Target, a RecT family protein: MQTNLELTADPSKEIIPAEISETELEKIHPVPGTFGDKGSFEHAQRVAKMLSTSSLVPKDFQNNVQNTMIALEMANRIGASPLMVMQNLYIVHGKPSWSSSFIISAINASKKFSPLRFEVSGEGDQYGCMAWAYDLNTGEKLEGPKVTMAMANAEGWVNKAGSKWKTMPELMMRYRSAAFFGRLYAPEILMGMQTAEEVQDVEIRTVSTEEKVKALQDKLKSIQDGK

Starting minibinder, 92 residues: MSKLTKNEKRTIAFMLKDILEDILYEEYDKMDEKAKEKFKELMEMAFDLLVAEEIDEDKFSEFLKKYEKFMEENFPDSELLNFLKELINFLS

Computed backbone of the complex, before any changes:
């Protein structure tokens, strides 16, 4: 049995460490039916409480059992580790959201499409961006909806607090167009959730820059070792 | 010729752009006008690389060198700068 952190349907018999290391956090597997019955729910609450007190979990989840329980449910739904979910799941105005960067990365890594591409065109209110890719199974070109300045103004995205539409409108168009592409052609990646940009128009990240640099270092080492 | 495949270059470029987004969120408003202009150029280069059907080798190299220079001028003690130097050296 993995480290005694493997979740069970009988929480009274499971031993959960007082402090959970990063390695132990990565070994925690989703509990099926986290909100399904009283026993599973109470077990999930104890696991979430333990996770939320770890210094290794992102700020949005530290000492926040509710947010951590949401992350556990999402991890269960997608078959991912809770830590991976907590690093890419944002709570924006009380709503769980994926970062647009995570969505773009997930689409590109899915092996269902060619790498996502963006076409910028138009002027003034029709200035906008469309995301597209080839379906790798059929060869068909798949085009998402074009996101325009007219759309951004009409939907109120430009005026939302903390929005970067004023300083980086092209970036925001790419983010929105990628989300639209994913909603249309790969809804399983979005899992019915909105992106952080759809909720707030502000990219909020809980994965530290240091962790991202570590991932880059590990990636380069992996490439060097594989050659 | 190239020590990285086109897919490996695209993956690294995406990861590097992801960090530029952190800098945009956390540091951009604190930058002086010159640094903001260079940052916008760097972000545009990242997007141009990523939207292309295949990663252009010369543009990828230019992106790395400009990113390194930007980090050296603005964040000289960062681990990212060390990574960029290592990557550029690996590719040289």
């Amino acid at each position: 049995m993995q480290t005694n952190l493997e979740l069970t349907a009988d929480p009274s018999k499971e031993i959960i460490p007082a402090e959970i290391s990063e390695t132990e956090l990565e070994k925690i597997h989703p509990v099926p039916g986290t909100f399904g019955d009283k026993g599973s729910f109470e077990h999930a609450q104890r696991v979430a409480k333990m996770l939320s007190t770890s210094s290794l979990v992102p700020k949005d989840f530290q000492n926040n059992v509710q947010n951590t329980m949401i992350a556990l449910e999402m991890a269960n739904r997608i078959g991912a580790s809770p830590l991976m979910v907590m690093q890419n799941l944002y709570i924006v105005h009380g709503k769980p959201s994926w970062s647009s960067s995570f969505i773009i990365s997930a689409i590109n890594a899915s092996k269902k499409f060619s790498p996502l591409r963006f076409e910028v065109s138009g002027e003034g209110d029709q200035y906008g961006c469309m995301a597209w890719a080839y379906d790798l199974n059929t060869g068909e070109k798949l085009e998402g909806p074009k996101v325009t300045m007219a759309m951004a103004n009409a939907e109120g995205w430009v005026n939302k607090a903390g929005s970067k539409w004023k300083t980086m409108p092209e970036l925001m168009m790419r983010y929105r167009s990628a989300a639209f592409f994913g909603r249309l052609y790969a809804p399983e990646i979005l899992m019915g959730m909105q992106t952080a940009e759809e909720v707030q128009d502000v990219e909020i990240r809980t994965v530290s820059t240091e962790e991202k640099v570590k991932a880059l270092q590990d990636k380069l080492k992996s490439i060097q070792d594989g050659k | 010729m190239s020590k990285l495949t086109k897919n490996e270059k695209r993956t690294i470029a995406f990861m590097l752009k992801d960090i530029l987004e952190d800098i945009l969120y956390e540091e951009y408003d604190k930058m002086d006008e010159k640094a903001k202009e260079k940052f916008k150029e760097l972000m545009e280069m990242a997007f141009d690389l990523l939207v292309a059907e295949e990663i252009d080798e010369d543009k990828f190299s230019e992106f790395l060198k400009k990113y390194e220079k930007f980090m050296e001028e603005n964040f000289p003690d960062s681990e990212l700068l060390n990574f960029l130097k290592e990557l550029i050296n690996f590719l040289s």

The site centers on a target helix running from Thr209 to Gln224, where Val213, Leu216, Leu220 and Ile223 offer a hydrophobic surface to binder helices 1 and 4. Binder helix 1 also reaches the target's Ser101, Tyr175 and Arg205, while helix 2 meets its Met168, Leu171 and Arg174. Every structure and effect described here comes from computational prediction, and none is measured. All mutations are in the binder, each made on the current lead, the best design so far.

## Round 1: Tyr25Lys

With Tyr25Lys, predicted binding holds steady, and the starting design remains the lead. In helix 1, Tyr25 lies against target Val202 and Glu203, whereas lysine rests on Ile204. Other contacts disappear, including the hydrogen bond from binder Glu21 to target Tyr175 and the salt bridge from binder Asp22 to target Arg205. The contacts do not explain why these losses cost so little.

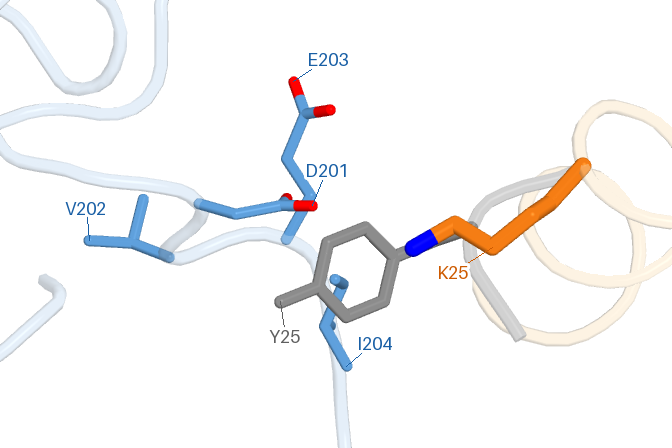
Tyr25Lys near target Val202, Glu203 and Ile204, with the old side chain gray, the new one orange and target residues blue. Each close-up shows one of several predicted models, with close polar atoms joined by dashes; the description keeps to bonds found in a majority of the models.

## Round 2: Leu16Phe

Checked in silico, Leu16Phe looks like a downgrade and is dropped. Leu16, in helix 1, packs against target Leu216. The variant cannot be placed reliably on the target, so its contacts are unknown. A rigid aromatic ring may be too bulky for a space that suits leucine.

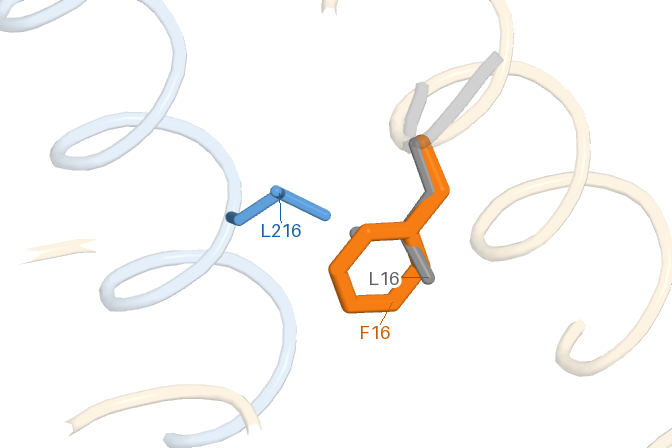
Leu16Phe, laid onto the earlier pose, beside target Leu216.

## Round 3: Glu8Ala

Glu8Ala is a predicted loss for binding, so the lead keeps Glu8. This helix 1 glutamate rests against target Ile223 and forms a salt bridge with Lys227. Alanine has neither the reach nor the charge to do the same, which plausibly explains the loss, although the variant gives no dependable pose to confirm it.

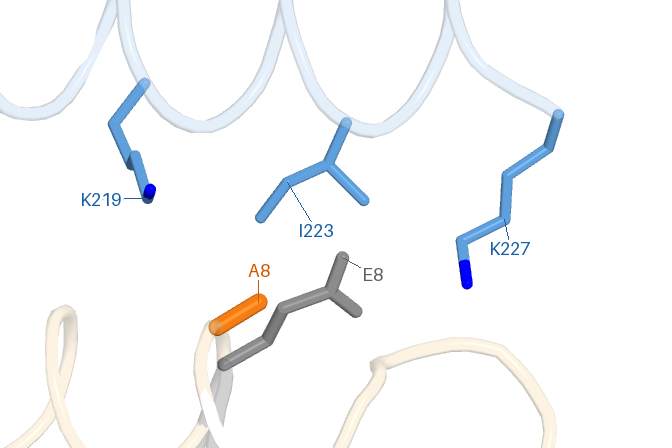
Glu8Ala, laid onto the earlier pose, near target Lys219, Ile223 and Lys227.

## Round 4: Met31Leu + Val51Thr

With Met31Leu + Val51Thr, the binder is expected to bind about as strongly as the current lead, which stays in place. Position 31 lies in a loop and makes no lasting target contact with either residue. In helix 2, Val51 only grazes target Phe118, while the similarly shaped but more polar threonine settles against Ile104. That contact brings no evident benefit in this pair.

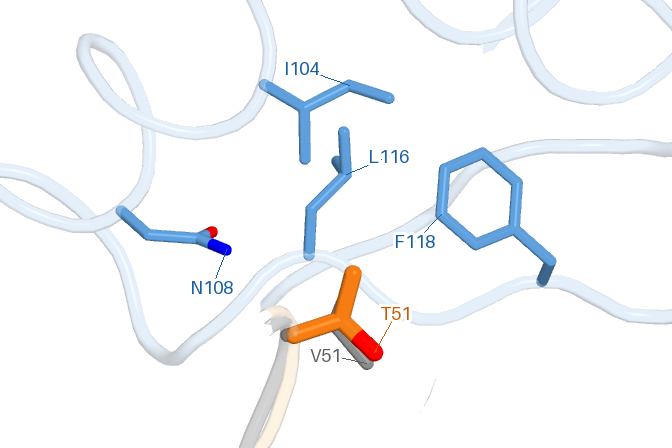
Val51Thr near target Ile104, Asn108 and Phe118, with the old binder laid onto the new pose.

## Round 5: Leu50Ile

In the model, Leu50Ile makes the binder no more or less sticky, and it is not kept. Neither isomer holds a steady target contact from this helix 2 position. Moving a branch on a side chain that is not engaging the target probably leaves the interface much as it was.

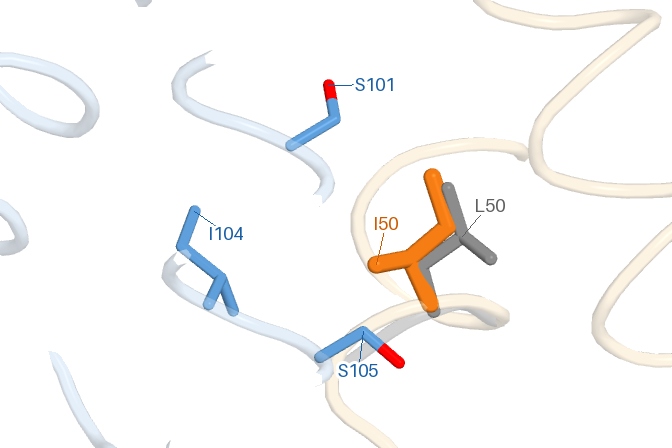
Leu50Ile near target Ser101, Ile104 and Ser105, with the old binder laid onto the new pose.

## Round 6: Val51Leu

With Val51Leu, computed binding stays about level, and the lead is unchanged. Valine's light touch on target Phe118 gives way to no consistent contact at all, even though leucine is longer. Together with round 4, this suggests that little depends on the exact side chain here.

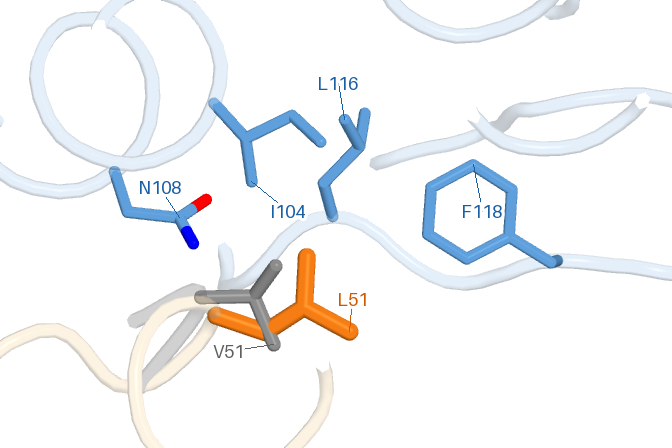
Val51Leu near target Ile104, Asn108 and Phe118, with the old binder laid onto the new pose.

## Round 7: Glu8Tyr + Asp18Met + Glu86Thr

Glu8Tyr + Asp18Met + Glu86Thr looks like a step down in silico and is discarded. Three acidic residues go at once: Glu8, paired with target Lys227; Asp18, paired with target Arg205 and Lys212; and helix 4's Glu86, which leans on target Leu220. No trustworthy pose emerges. Losing Glu8 could be enough, given round 3, but the effects cannot be separated.

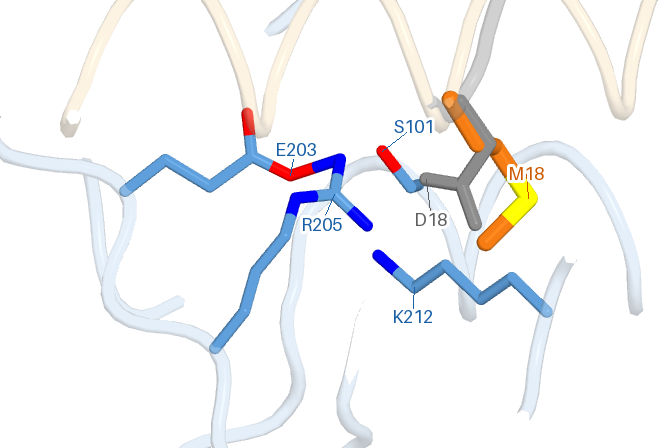
Asp18Met, laid onto the earlier pose, near target Glu203, Arg205 and Lys212.

## Round 8: Thr11Glu + Phe14Leu + Asp18Gln

Thr11Glu + Phe14Leu + Asp18Gln is a predicted gain for binding and becomes the current lead. All three sit in helix 1. Thr11 only packs against target Lys219, whereas glutamate adds a salt bridge to it and also touches Met84. Phe14 rests on target Ser101 and Ser105; the smaller leucine keeps Ser101 and meets Asn88 and Phe102.

Gln18 trades aspartate's salt bridges with target Arg205 and Lys212 for hydrogen bonds to Asn88 and Ser99, partners well suited to a neutral amide. Binder Glu79 also gains a hydrogen bond to target Gln217. Any of these changes could contribute, so the credit belongs to the set.

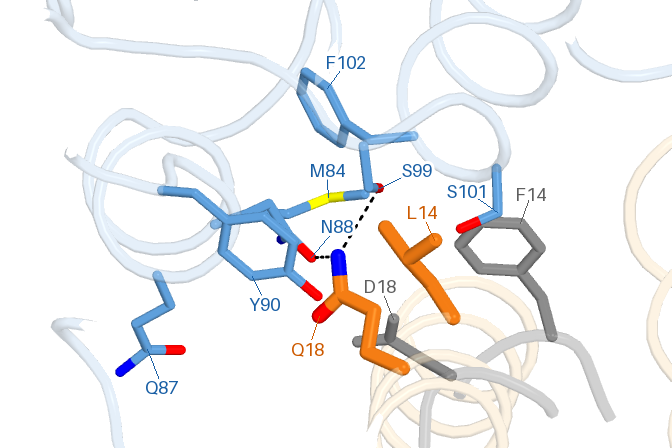
Phe14Leu and Asp18Gln near target Asn88, Ser99, Ser101 and Phe102.

## Round 9: Lys40Trp + Leu80Ile + Phe90Thr

With Lys40Trp + Leu80Ile + Phe90Thr, the binder is predicted to bind far more weakly than the current lead, and the set is dropped. In the lead, helix 2's Lys40 just brushes target Thr167 and Met168. In helix 4, Leu80 covers target Val213, and Phe90 covers Leu220, Ile223 and Gln224. The variant has no reliable placement. Added bulk at 40, altered branching at 80 and the lost ring at 90 are all possible causes.

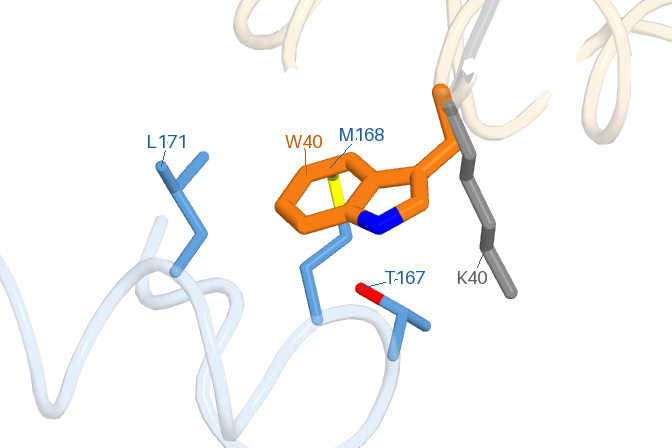
Lys40Trp, laid onto the earlier pose, near target Thr167, Met168 and Leu171.

## Round 10: Phe90His

Phe90His leaves the modelled binder about as sticky as before, so Phe90 stays. Histidine keeps the contacts with target Leu220 and Gln224 but loses Ile223. A smaller, more polar ring apparently suffices near the end of this target helix.

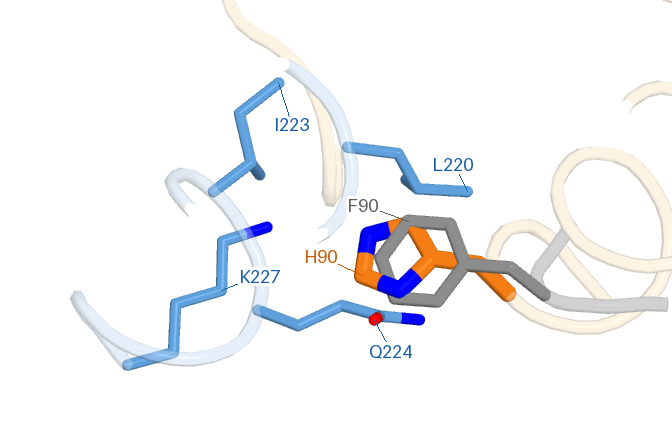
Phe90His near target Leu220, Ile223 and Gln224.

## Round 11: Lys17Phe

With Lys17Phe, predicted binding improves greatly, giving a new lead. Lys17, in helix 1, both hydrogen-bonds to target Tyr175 and lies against it. Phenylalanine gives up the hydrogen bond and packs against Tyr175 and Ser101. A ring probably suits this spot because it buries surface beside the tyrosine without the cost of stripping water from a charge.

The neighbors adjust too. Binder Gln18 gains a hydrogen bond to target Ser101, and binder Leu50 now meets Ser101 and Ile104, while binder Val51 loses contacts with target Ile104 and Asn108. The benefit may include this resettling.

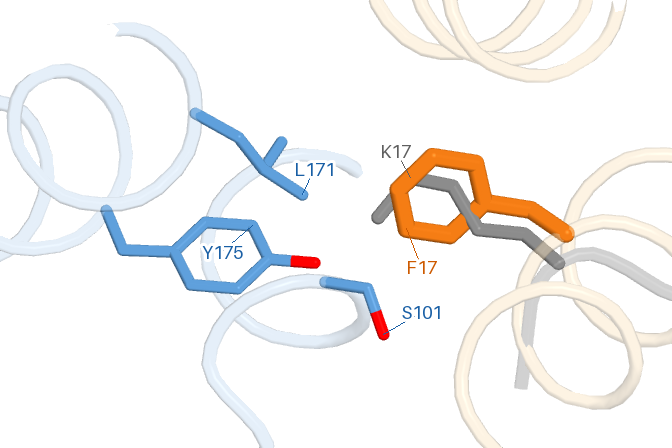
Lys17Phe near target Ser101, Leu171 and Tyr175.

## Round 12: Lys9Leu + Arg10Lys

Checked computationally, Lys9Leu + Arg10Lys looks like an upgrade and joins the lead. Neither helix 1 position has a steady target contact before or after, so the contacts do not explain the gain. An indirect effect through helix stability or reduced positive charge is conceivable.

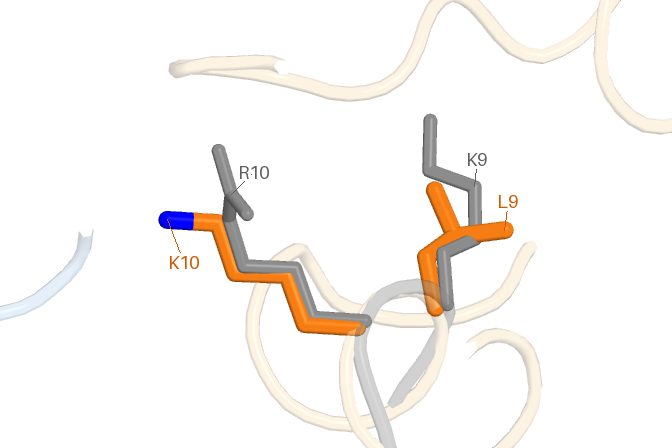
Lys9Leu and Arg10Lys, with no target residue close enough to be drawn.

## Round 13: Gln18Tyr

Gln18Tyr is a large predicted loss for binding and is not kept. Gln18 hydrogen-bonds to target Asn88 and Ser101 and rests against Lys212. Tyrosine still touches Asn88 and Ser101 but forms neither bond. Binder Leu14 also loses target Ser101 and Phe102, and binder Phe17 loses Tyr175. New contacts, from binder Met43 to target Leu171 and binder Glu79 to target Gln217, do not compensate. The large ring seems both to remove polar bonds and to dislodge its neighbors.

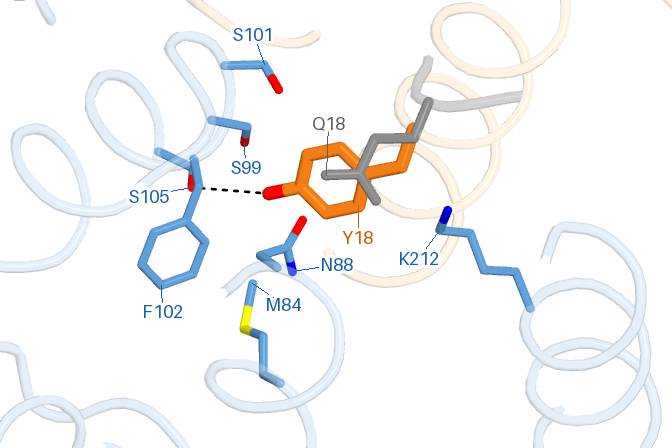
Gln18Tyr near target Asn88, Ser101, Phe102 and Lys212.

## Round 14: Val51Thr

Evaluated alone, Val51Thr is expected to bind about as strongly as the current lead, so valine stays. In this lead, Val51 has a backbone hydrogen bond to target Asn108. Threonine only skims target Ile104, Asn108 and nearby residues, and binder Glu44 ends up near the like-charged target Glu170. Position 51 again appears tolerant.

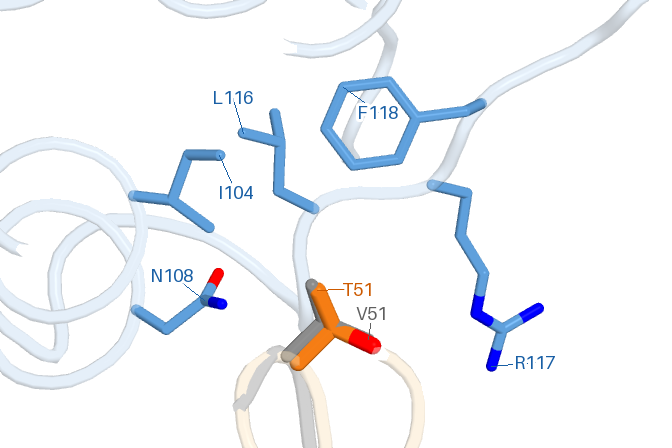
Val51Thr near target Ile104, Asn108, Leu116 and Phe118.

## Round 15: Leu14Met + Phe17Glu + Glu21Pro

In the model, Leu14Met + Phe17Glu + Glu21Pro makes the binder far less sticky, and the lead stands. Met14 keeps target Phe102 but exchanges Ser101 for Met84 and Ser105. Glu17 replaces ring packing with hydrogen bonds to target Ser101 and Tyr175. Pro21 loses glutamate's hydrogen bond to Tyr175 and makes no stable contact. Binder Ile12 also slips off target Leu216 and Lys219, although binder Lys40 and Met43 gain packing.

A charge at 17 may be costly, as round 11 suggests, and proline may distort helix 1 because it lacks a backbone amide hydrogen. This round cannot tell those causes apart.

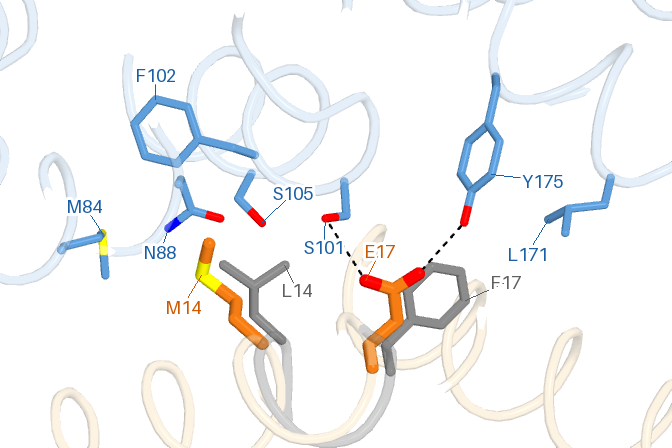
Leu14Met and Phe17Glu near target Ser101, Phe102 and Tyr175.

## What the target wants

The best design is the lead from round 12: MSKLTKNELKEIALMLFQILEDILYEEYDKMDEKAKEKFKELMEMAFDLLVAEEIDEDKFSEFLKKYEKFMEENFPDSELLNFLKELINFLS

It carries Lys9Leu + Arg10Lys + Thr11Glu + Phe14Leu + Lys17Phe + Asp18Gln. Its modelled interface is confident, and its predicted binding is far better than the starting design's.

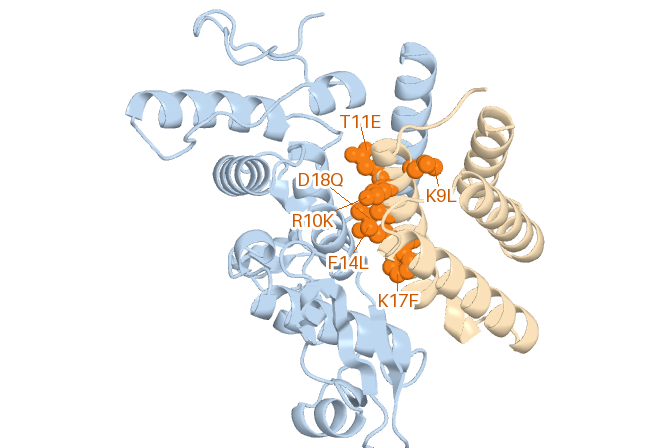
The final complex, with the target pale blue, the binder pale orange and side chains that differ from the start as orange spheres.

The predictions favor a binder whose helix 1 carries much of the interface. The clearest preferences are phenylalanine at 17, against target Tyr175 and Ser101, and glutamine over tyrosine at 18, bonding to target Asn88 and Ser101. Glutamate at 11, opposite target Lys219, and leucine at 14, against target Phe102, are supported only as part of a set, as are the non-contacting Leu9 and Lys10.

Along the target's Thr209 to Gln224 helix, the modelled interface uses hydrophobic binder side chains at 12, 15, 16, 80, 83 and 87, with a ring at 90. Acidic Glu8 and Asp22 flank them, though most of these positions are not tested singly. Binder positions 25, 50 and 51 tolerate the substitutions tried. The predictions argue against aromatic bulk at 16 or 18 and against trimming Glu8 to alanine, and more tentatively against a charge at 17 or a proline within helix 1.